The target was a carrier domain-containing protein from Nocardia.

Target sequence: MDENEVRDQVRELVGRHAPQPSAELAADDVLAEQLGYDSLALIELALGLQVRFGIDAGGDSGATNVVTVGDIEQMVCDALRAKQP

Starting nanobody, numbered sequentially: DVQLVESGGGLVQPGGSLRLSCAASGFTFSSYDMGWFRQAPGKEREFIGGISSSGGTTYYAVSVKGRFTISRDNSKNTLYLQMNSLRPEDTAVYYCAAWRLSRGGVLPFLEYWGQGTLVTVSS

A model of the two together, with the target as the first chain:
């Protein structure tokens, strides 16, 4: 699967599960502050990513207070590359 | 070895009640948030509610709020789902799962899953 296609699908899921929806998402949008993500929304996003891509969404992500749409896209792309033989 | 084993599923009439249990072993139960998911035939698996590791906070999807109650007993390593006022659309395989927010990460690590128990709501 093309990584641009993966990133588009990730943005669709991030937007769909966002408590504060945005008409247009940018890579630097912060999930908690700008999209209103809480524990419920994060679990729904994690399940959605796992179902769509067959990946473990929670892995060893970086330790920051600021997690963006772009961070999620990169995490999914990295996880899909790790699945390949 | 980690196991989550659901039980208590079965056939129940609309308006009825059912209580599911999820017995956990092989990990430190009290360190994990837990929750219930369900998957109806032909649909995506859906999160229905969760409970914090201490049991102090519960949260529910809109579709089940007011009808379902999640609880846990950390002394028995068991998660519970009380389902009341059951409807035909509640028919699904119900799964328990355990997760932690990874160190510094945003997304829950959906680390452990049960095998599921079937609930059928039908007259």
């Amino acid at each position: 699967m093309d990584e641009n296609e993966v990133r588009d699908q990730v943005r669709e899921l991030v937007g769909r599960h966002a408590p504060q929806p945005s008409a247009e998402l940018a890579a630097d949008d912060v999930l908690a502050e700008q999209l209103g993500y809480d524990s419920l929304a994060l679990i729904e996003l994690a399940l959605g990513l796992q179902v769509r891509f067959g990946i473990d969404a929670g892995g060893d992500s970086g330790a920051t207070n600021v997690v963006t749409v772009g961070d999620i896209e990169q995490m999914v792309c990295d996880a899909l590359r790790a699945k390949q033989p | 070895d980690v196991q989550l084993v659901e039980s208590g599923g079965g056939l129940v009439q609309p308006g009825g009640s059912l209580r599911l249990s999820c017995a956990a072993s092989g990990f430190t139960f009290s360190s994990y948030d837990m929750g219930w998911f369900r998957q109806a035939p032909g649909k995506e698996r859906e999160f229905i509610g969760g409970i914090s590791s201490s049991g102090g906070t519960t949260y529910y999807a809109v579709s089940v709020k007011g009808r379902f109650t999640i609880s846990r007993d950390n002394s028995k390593n068991t998660l519970y789902l009380q389902m009341n006022s059951l409807r035909p659309e509640d028919t699904a395989v119900y799964y328990c799962a355990a997760w932690r927010l990874s160190r510094g990460g945003v997304l829950p690590f959906l680390e452990y899953w049960g095998q599921g128990t079937l609930v059928t709501v039908s007259s």

All structures and binding outcomes described here were computed predictions, not measurements.

The first round changed the nanobody's CDR3 loop: L to V at position 107 and L to D at position 110. L107 had rested against the target's L45, A57, I72 and M75, and L110 against its L47. The variant underperformed in silico, so the starting design remained the current lead. No reliable pose emerged; a shorter side chain and a new charge probably suited these hydrophobic surfaces poorly.

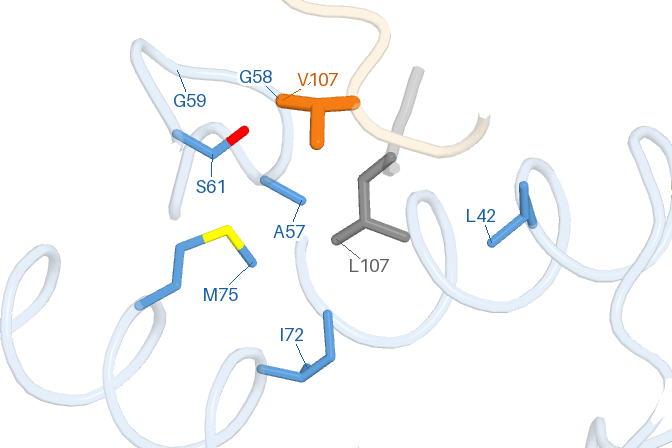
L to V at position 107, overlaid on the earlier pose, with the old side chain gray, the new one orange and target residues including A57, I72 and M75 blue. Throughout, dashed lines are the polar contacts of just the one model drawn; the text goes by what most predictions agree on, which may be fewer bonds.

The same leucines were swapped again, L to W at position 107 and L to Q at position 110. Computed binding went down. The binder could not be placed confidently, leaving tryptophan's bulk and glutamine's polarity both plausible causes.

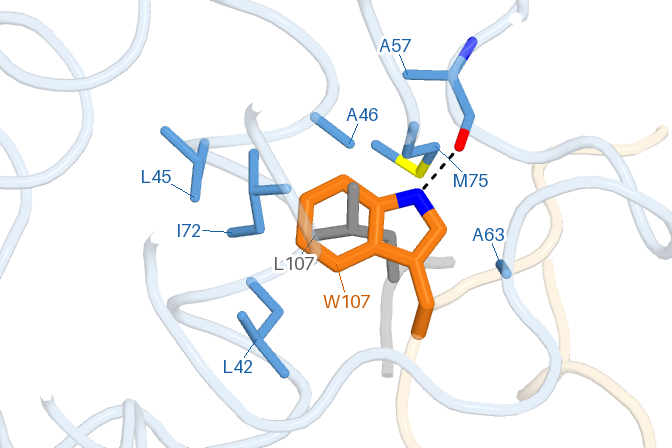
L to W at position 107, beside target L45, I72 and M75.

Next came G to L at position 104 and P to F at position 108. The glycine had grazed target G62, A63 and T64, while the proline lay against target L42 and I43. The predicted effect was negative. No dependable pose was found, perhaps because the loop's shape relied on glycine's freedom or proline's constraint.

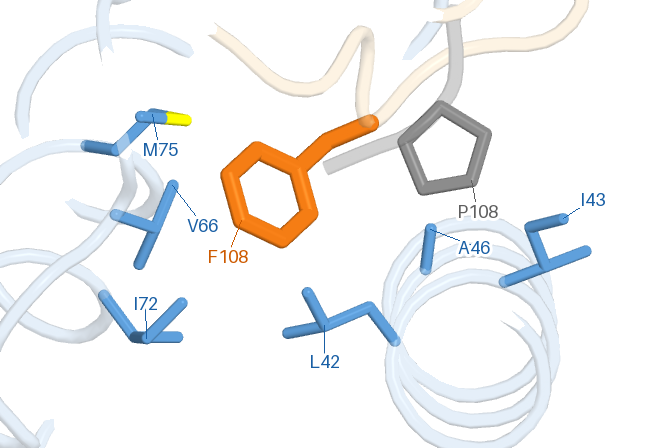
P to F at position 108, near target L42, I43 and A46.

Round four combined G to R at position 105 with L to P at position 107. G105 had only brushed target S61, whereas L107 occupied the hydrophobic patch around target I72. The modelled interface improved, and this variant became the current lead. In a shifted pose, R105 formed a salt bridge with target D56 and a hydrogen bond to the backbone of target G58. P107 and P108 met target A46, F109 reached target Q50, and the binder's E44 paired with target R16, although P108 left target L42 and F109 left target G58. Charge pairing and a stiffer loop may both have contributed.

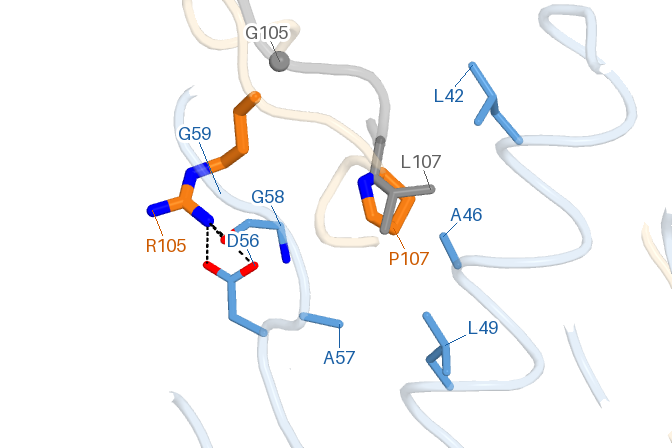
G to R at position 105 and L to P at position 107, with target A46, D56 and G58.

R to G at position 105 then removed that arginine, while F to K at position 109 replaced a ring lying against target Q50 and D56. The pair was predicted to be neutral and was not kept. G105 skimmed the surface, and K109 still touched target D56. The salt bridge to target R16 and some L110 packing disappeared, possibly offset by new contacts from the binder's Y59 and P108 to target I43 and L42, respectively.

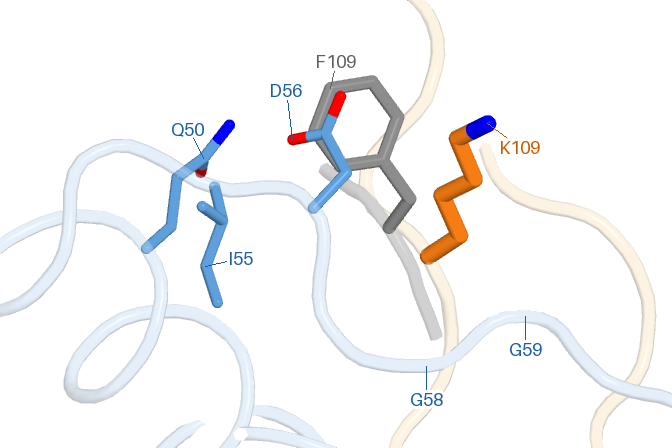
F to K at position 109, beside target Q50 and D56.

Round six made a single swap, V to L at position 106. The valine had contacted target L42 and shared a backbone hydrogen bond with target G59. Computed binding fell sharply. There was no trustworthy pose, but since leucine is also hydrophobic, its extra size was a likely problem.

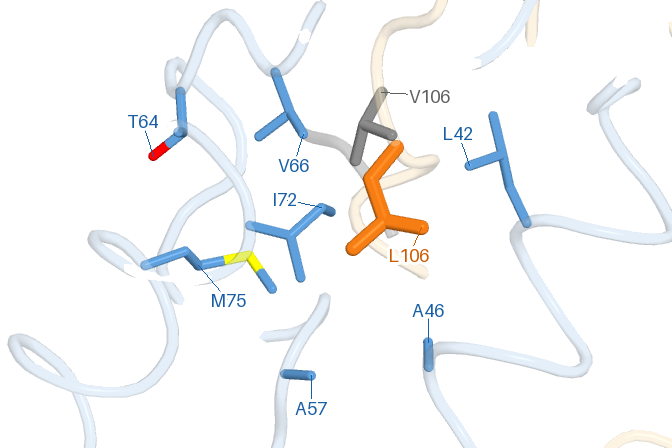
V to L at position 106, among target L42, T64 and I72.

V to D at position 106 followed, with F to H at position 109, altering the residues against target L42 and Q50. The predicted effect was strongly negative. No convincing complex formed; a carboxylate beside leucine and a more polar ring could each have been costly.

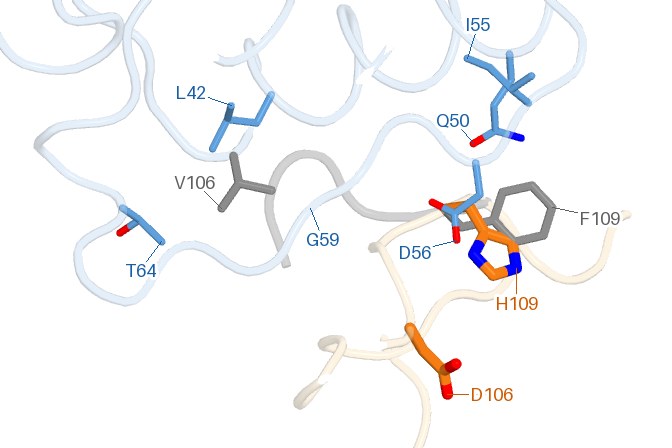
V to D at position 106 and F to H at position 109, overlaid on the earlier pose near target L42, Q50 and D56.

Round eight tried P to T at position 107, where proline had touched target A46. The variant underperformed badly in silico and had no settled pose. Threonine may have loosened the backbone while bringing a hydroxyl to a nonpolar patch.

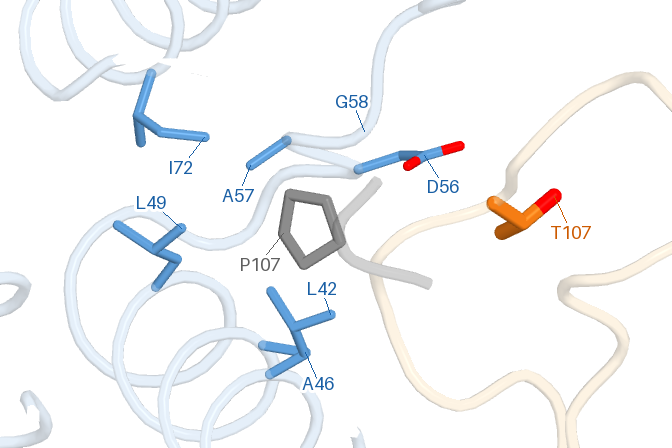
P to T at position 107, superimposed on the earlier pose by target A46 and L49.

W to N at position 99 was paired with P to I at position 108. Both old residues had leaned on target I43, and the proline also on target A46. The modelled interface deteriorated severely. Its geometry was uncertain, but either swap could have disrupted the hydrophobic cover over this helix.

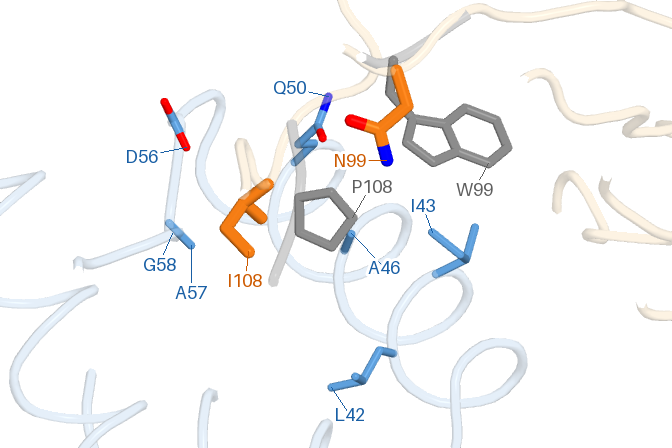
W to N at position 99 and P to I at position 108, laid onto the earlier pose around target I43 and A46.

In round ten, F to S at position 109 replaced the ring against target Q50 and D56. This was predicted to be highly deleterious, and no firm pose resulted. Because lysine had been tolerated in a double swap, reach may have mattered more than aromaticity.

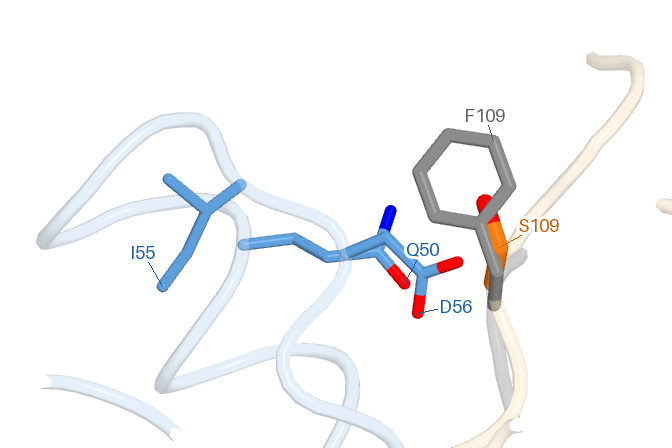
F to S at position 109, overlaid on the earlier pose beside target Q50, I55 and D56.

P to L at position 108 came with L to M at position 110. Both originals had contacted target I43 and A46; L110 also touched target L47 and Q50, hydrogen bonding to the latter through its own backbone. Computed binding dropped steeply. The binder had no reliable placement, suggesting that hydrophobicity could not substitute for shape.

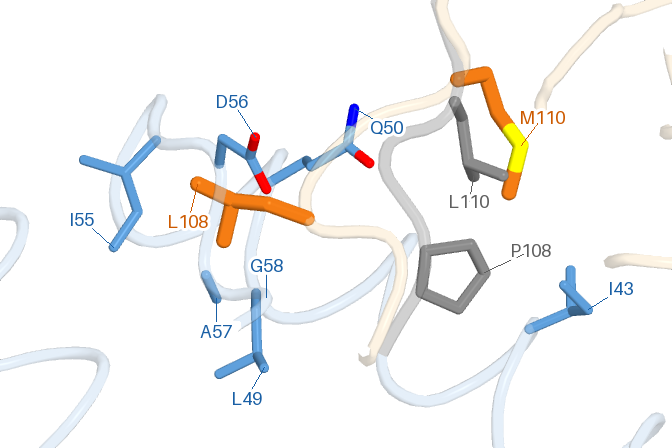
P to L at position 108 and L to M at position 110, superimposed on the earlier pose near target I43 and Q50.

Round twelve tried V to G at position 106, removing the side chain that met target L42. The variant greatly outperformed the current lead in silico and replaced it. G106 only grazed target L42 and V67, and the salt bridge to target R16 was lost, but S102 and P107 gained hydrogen bonds to the backbone of target G59. Glycine probably let the loop settle in a way that valine, leucine and aspartate hindered.

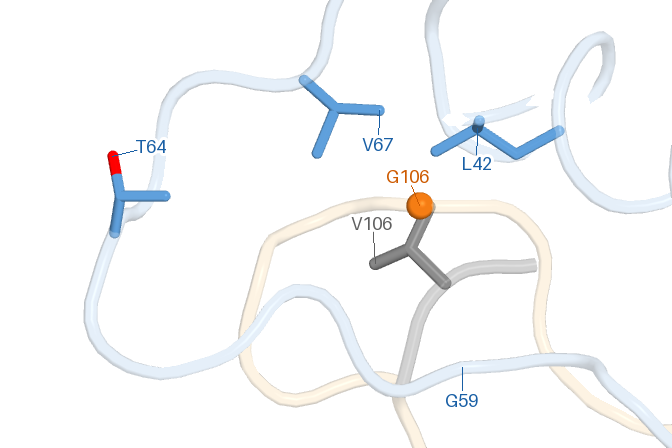
V to G at position 106, with target L42, G59 and V67.

R to G at position 103 was then combined with R to G at position 105. R103 had lightly touched the target loop around D60, and R105 now lay against target N65. The modelled interface deteriorated. The glycines made only glancing contacts and both new hydrogen bonds to target G59 vanished, perhaps because the loop became too flexible.

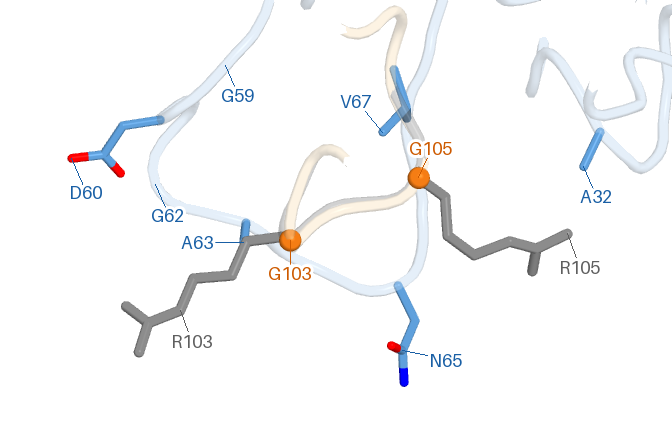
R to G at positions 103 and 105, near target G59, D60 and N65.

Round fourteen made Y to L at position 59, in CDR2, and P to R at position 108. The tyrosine had covered target S39 and L40, and the proline target I43 and A46. The predicted effect was heavily negative, with no credible pose. A charge on this nonpolar helix face was a plausible cause, though the lost tyrosine could also have mattered.

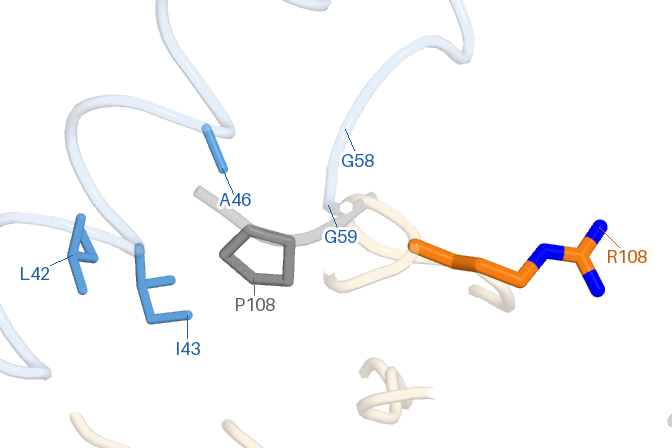
P to R at position 108, laid onto the earlier pose by target I43 and A46.

S to P at position 102 came with E to Q at position 111. The serine had hydrogen bonded to the backbone of target G59; the glutamate had no persistent target contact. Computed binding went up, giving a new current lead. P102 merely brushed target G59 and D60, and Q111 made no lasting contact, so these contacts did not explain the gain. Loop stiffening or reduced repulsion from the acidic target might have helped.

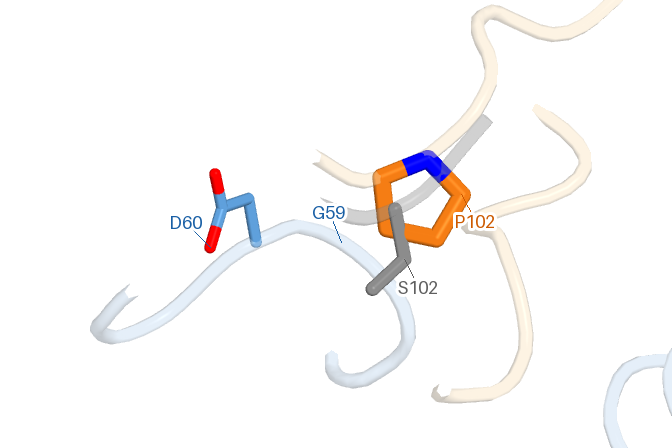
S to P at position 102, beside target G59 and D60.

Round sixteen restored two starting residues, R to G at position 105 and G to V at position 106. R105 had by now formed a salt bridge with target E33 and a backbone hydrogen bond with target T64, while G106 skimmed target L42 and V67. The pair was predicted to be deleterious. V106 met target V67, but G105 made little contact and F109 lost its contact with target G58. Lost charge pairing and renewed crowding were both possible reasons.

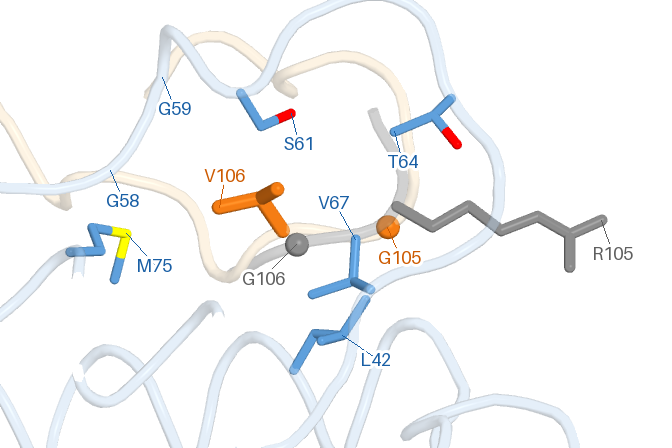
R to G at position 105 and G to V at position 106, with target L42, T64 and V67.

P to T at position 108 changed only the proline against target I43 and A46. The modelled interface deteriorated greatly, leaving no dependable pose. Every variant replacing this proline had fared worse, and this isolated swap suggested that its compact, constrained ring mattered in itself.

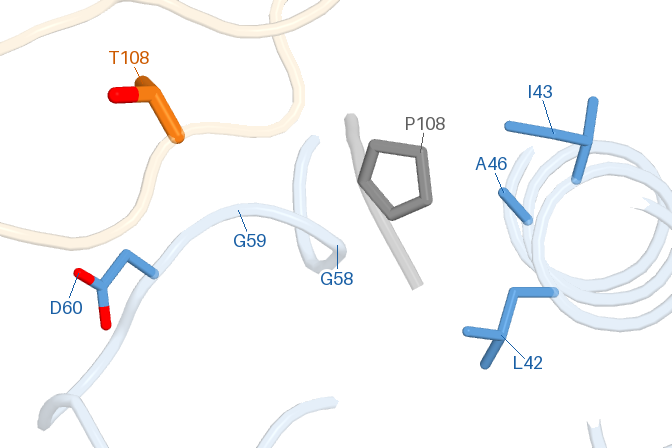
P to T at position 108, overlaid on the earlier pose near target L42, I43 and A46.

R to Y at position 105 was tried with L to N at position 110. The arginine had engaged target E33, T64 and N65, and the leucine target I43, A46, L47 and Q50. Computed binding plunged. No pose could be trusted, but losing a salt bridge, hydrophobic packing or both probably contributed.

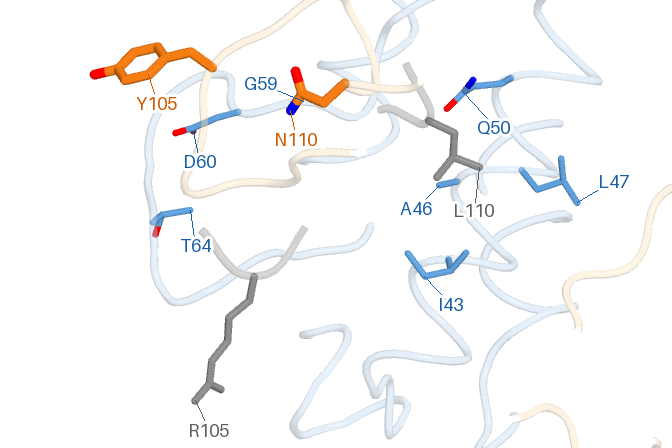
R to Y at position 105 and L to N at position 110, superimposed on the earlier pose with target L47, Q50 and T64.

The best design was the one from round fifteen, carrying P102, R105, G106, P107 and Q111. It far outperformed the start in silico, with an interface predicted at moderate confidence.

Final sequence: DVQLVESGGGLVQPGGSLRLSCAASGFTFSSYDMGWFRQAPGKEREFIGGISSSGGTTYYAVSVKGRFTISRDNSKNTLYLQMNSLRPEDTAVYYCAAWRLPRGRGPPFLQYWGQGTLVTVSS

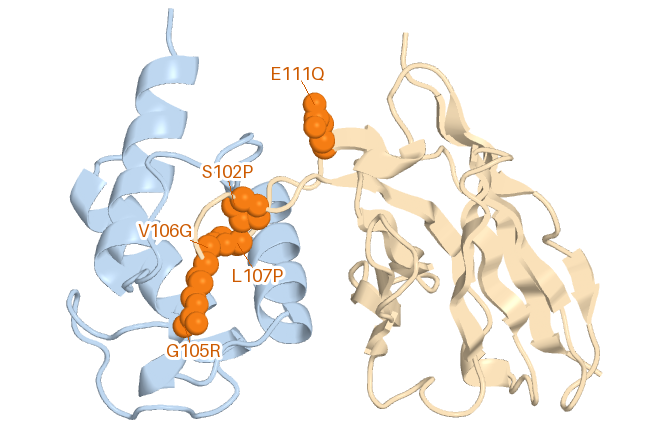
The final complex, with the target pale blue, the binder pale orange and side chains that differ from the start as orange spheres.

The predictions favored a binder that covered the target's hydrophobic helix face at L40, I43, A46 and L47. The binder's aromatic F37, F47, Y59, W99 and W113 supplied much of that cover, together with proline at 108 and leucine at 110. Proline at 107 suited the patch formed by target L45, A46 and I72, and a long side chain at 109, such as phenylalanine, reached target D56. Facing the target's loops and acidic residues, the preferred design had arginines at 103 and 105 followed by glycine at 106, the clearest single gain; P102 and Q111 were supported only as a pair. The predictions argued against bulk at 106, threonine at 107, any tested replacement of P108 and serine at 109. On the weaker evidence of double swaps, they also disfavored polar residues at 110 and replacing both arginines with glycine.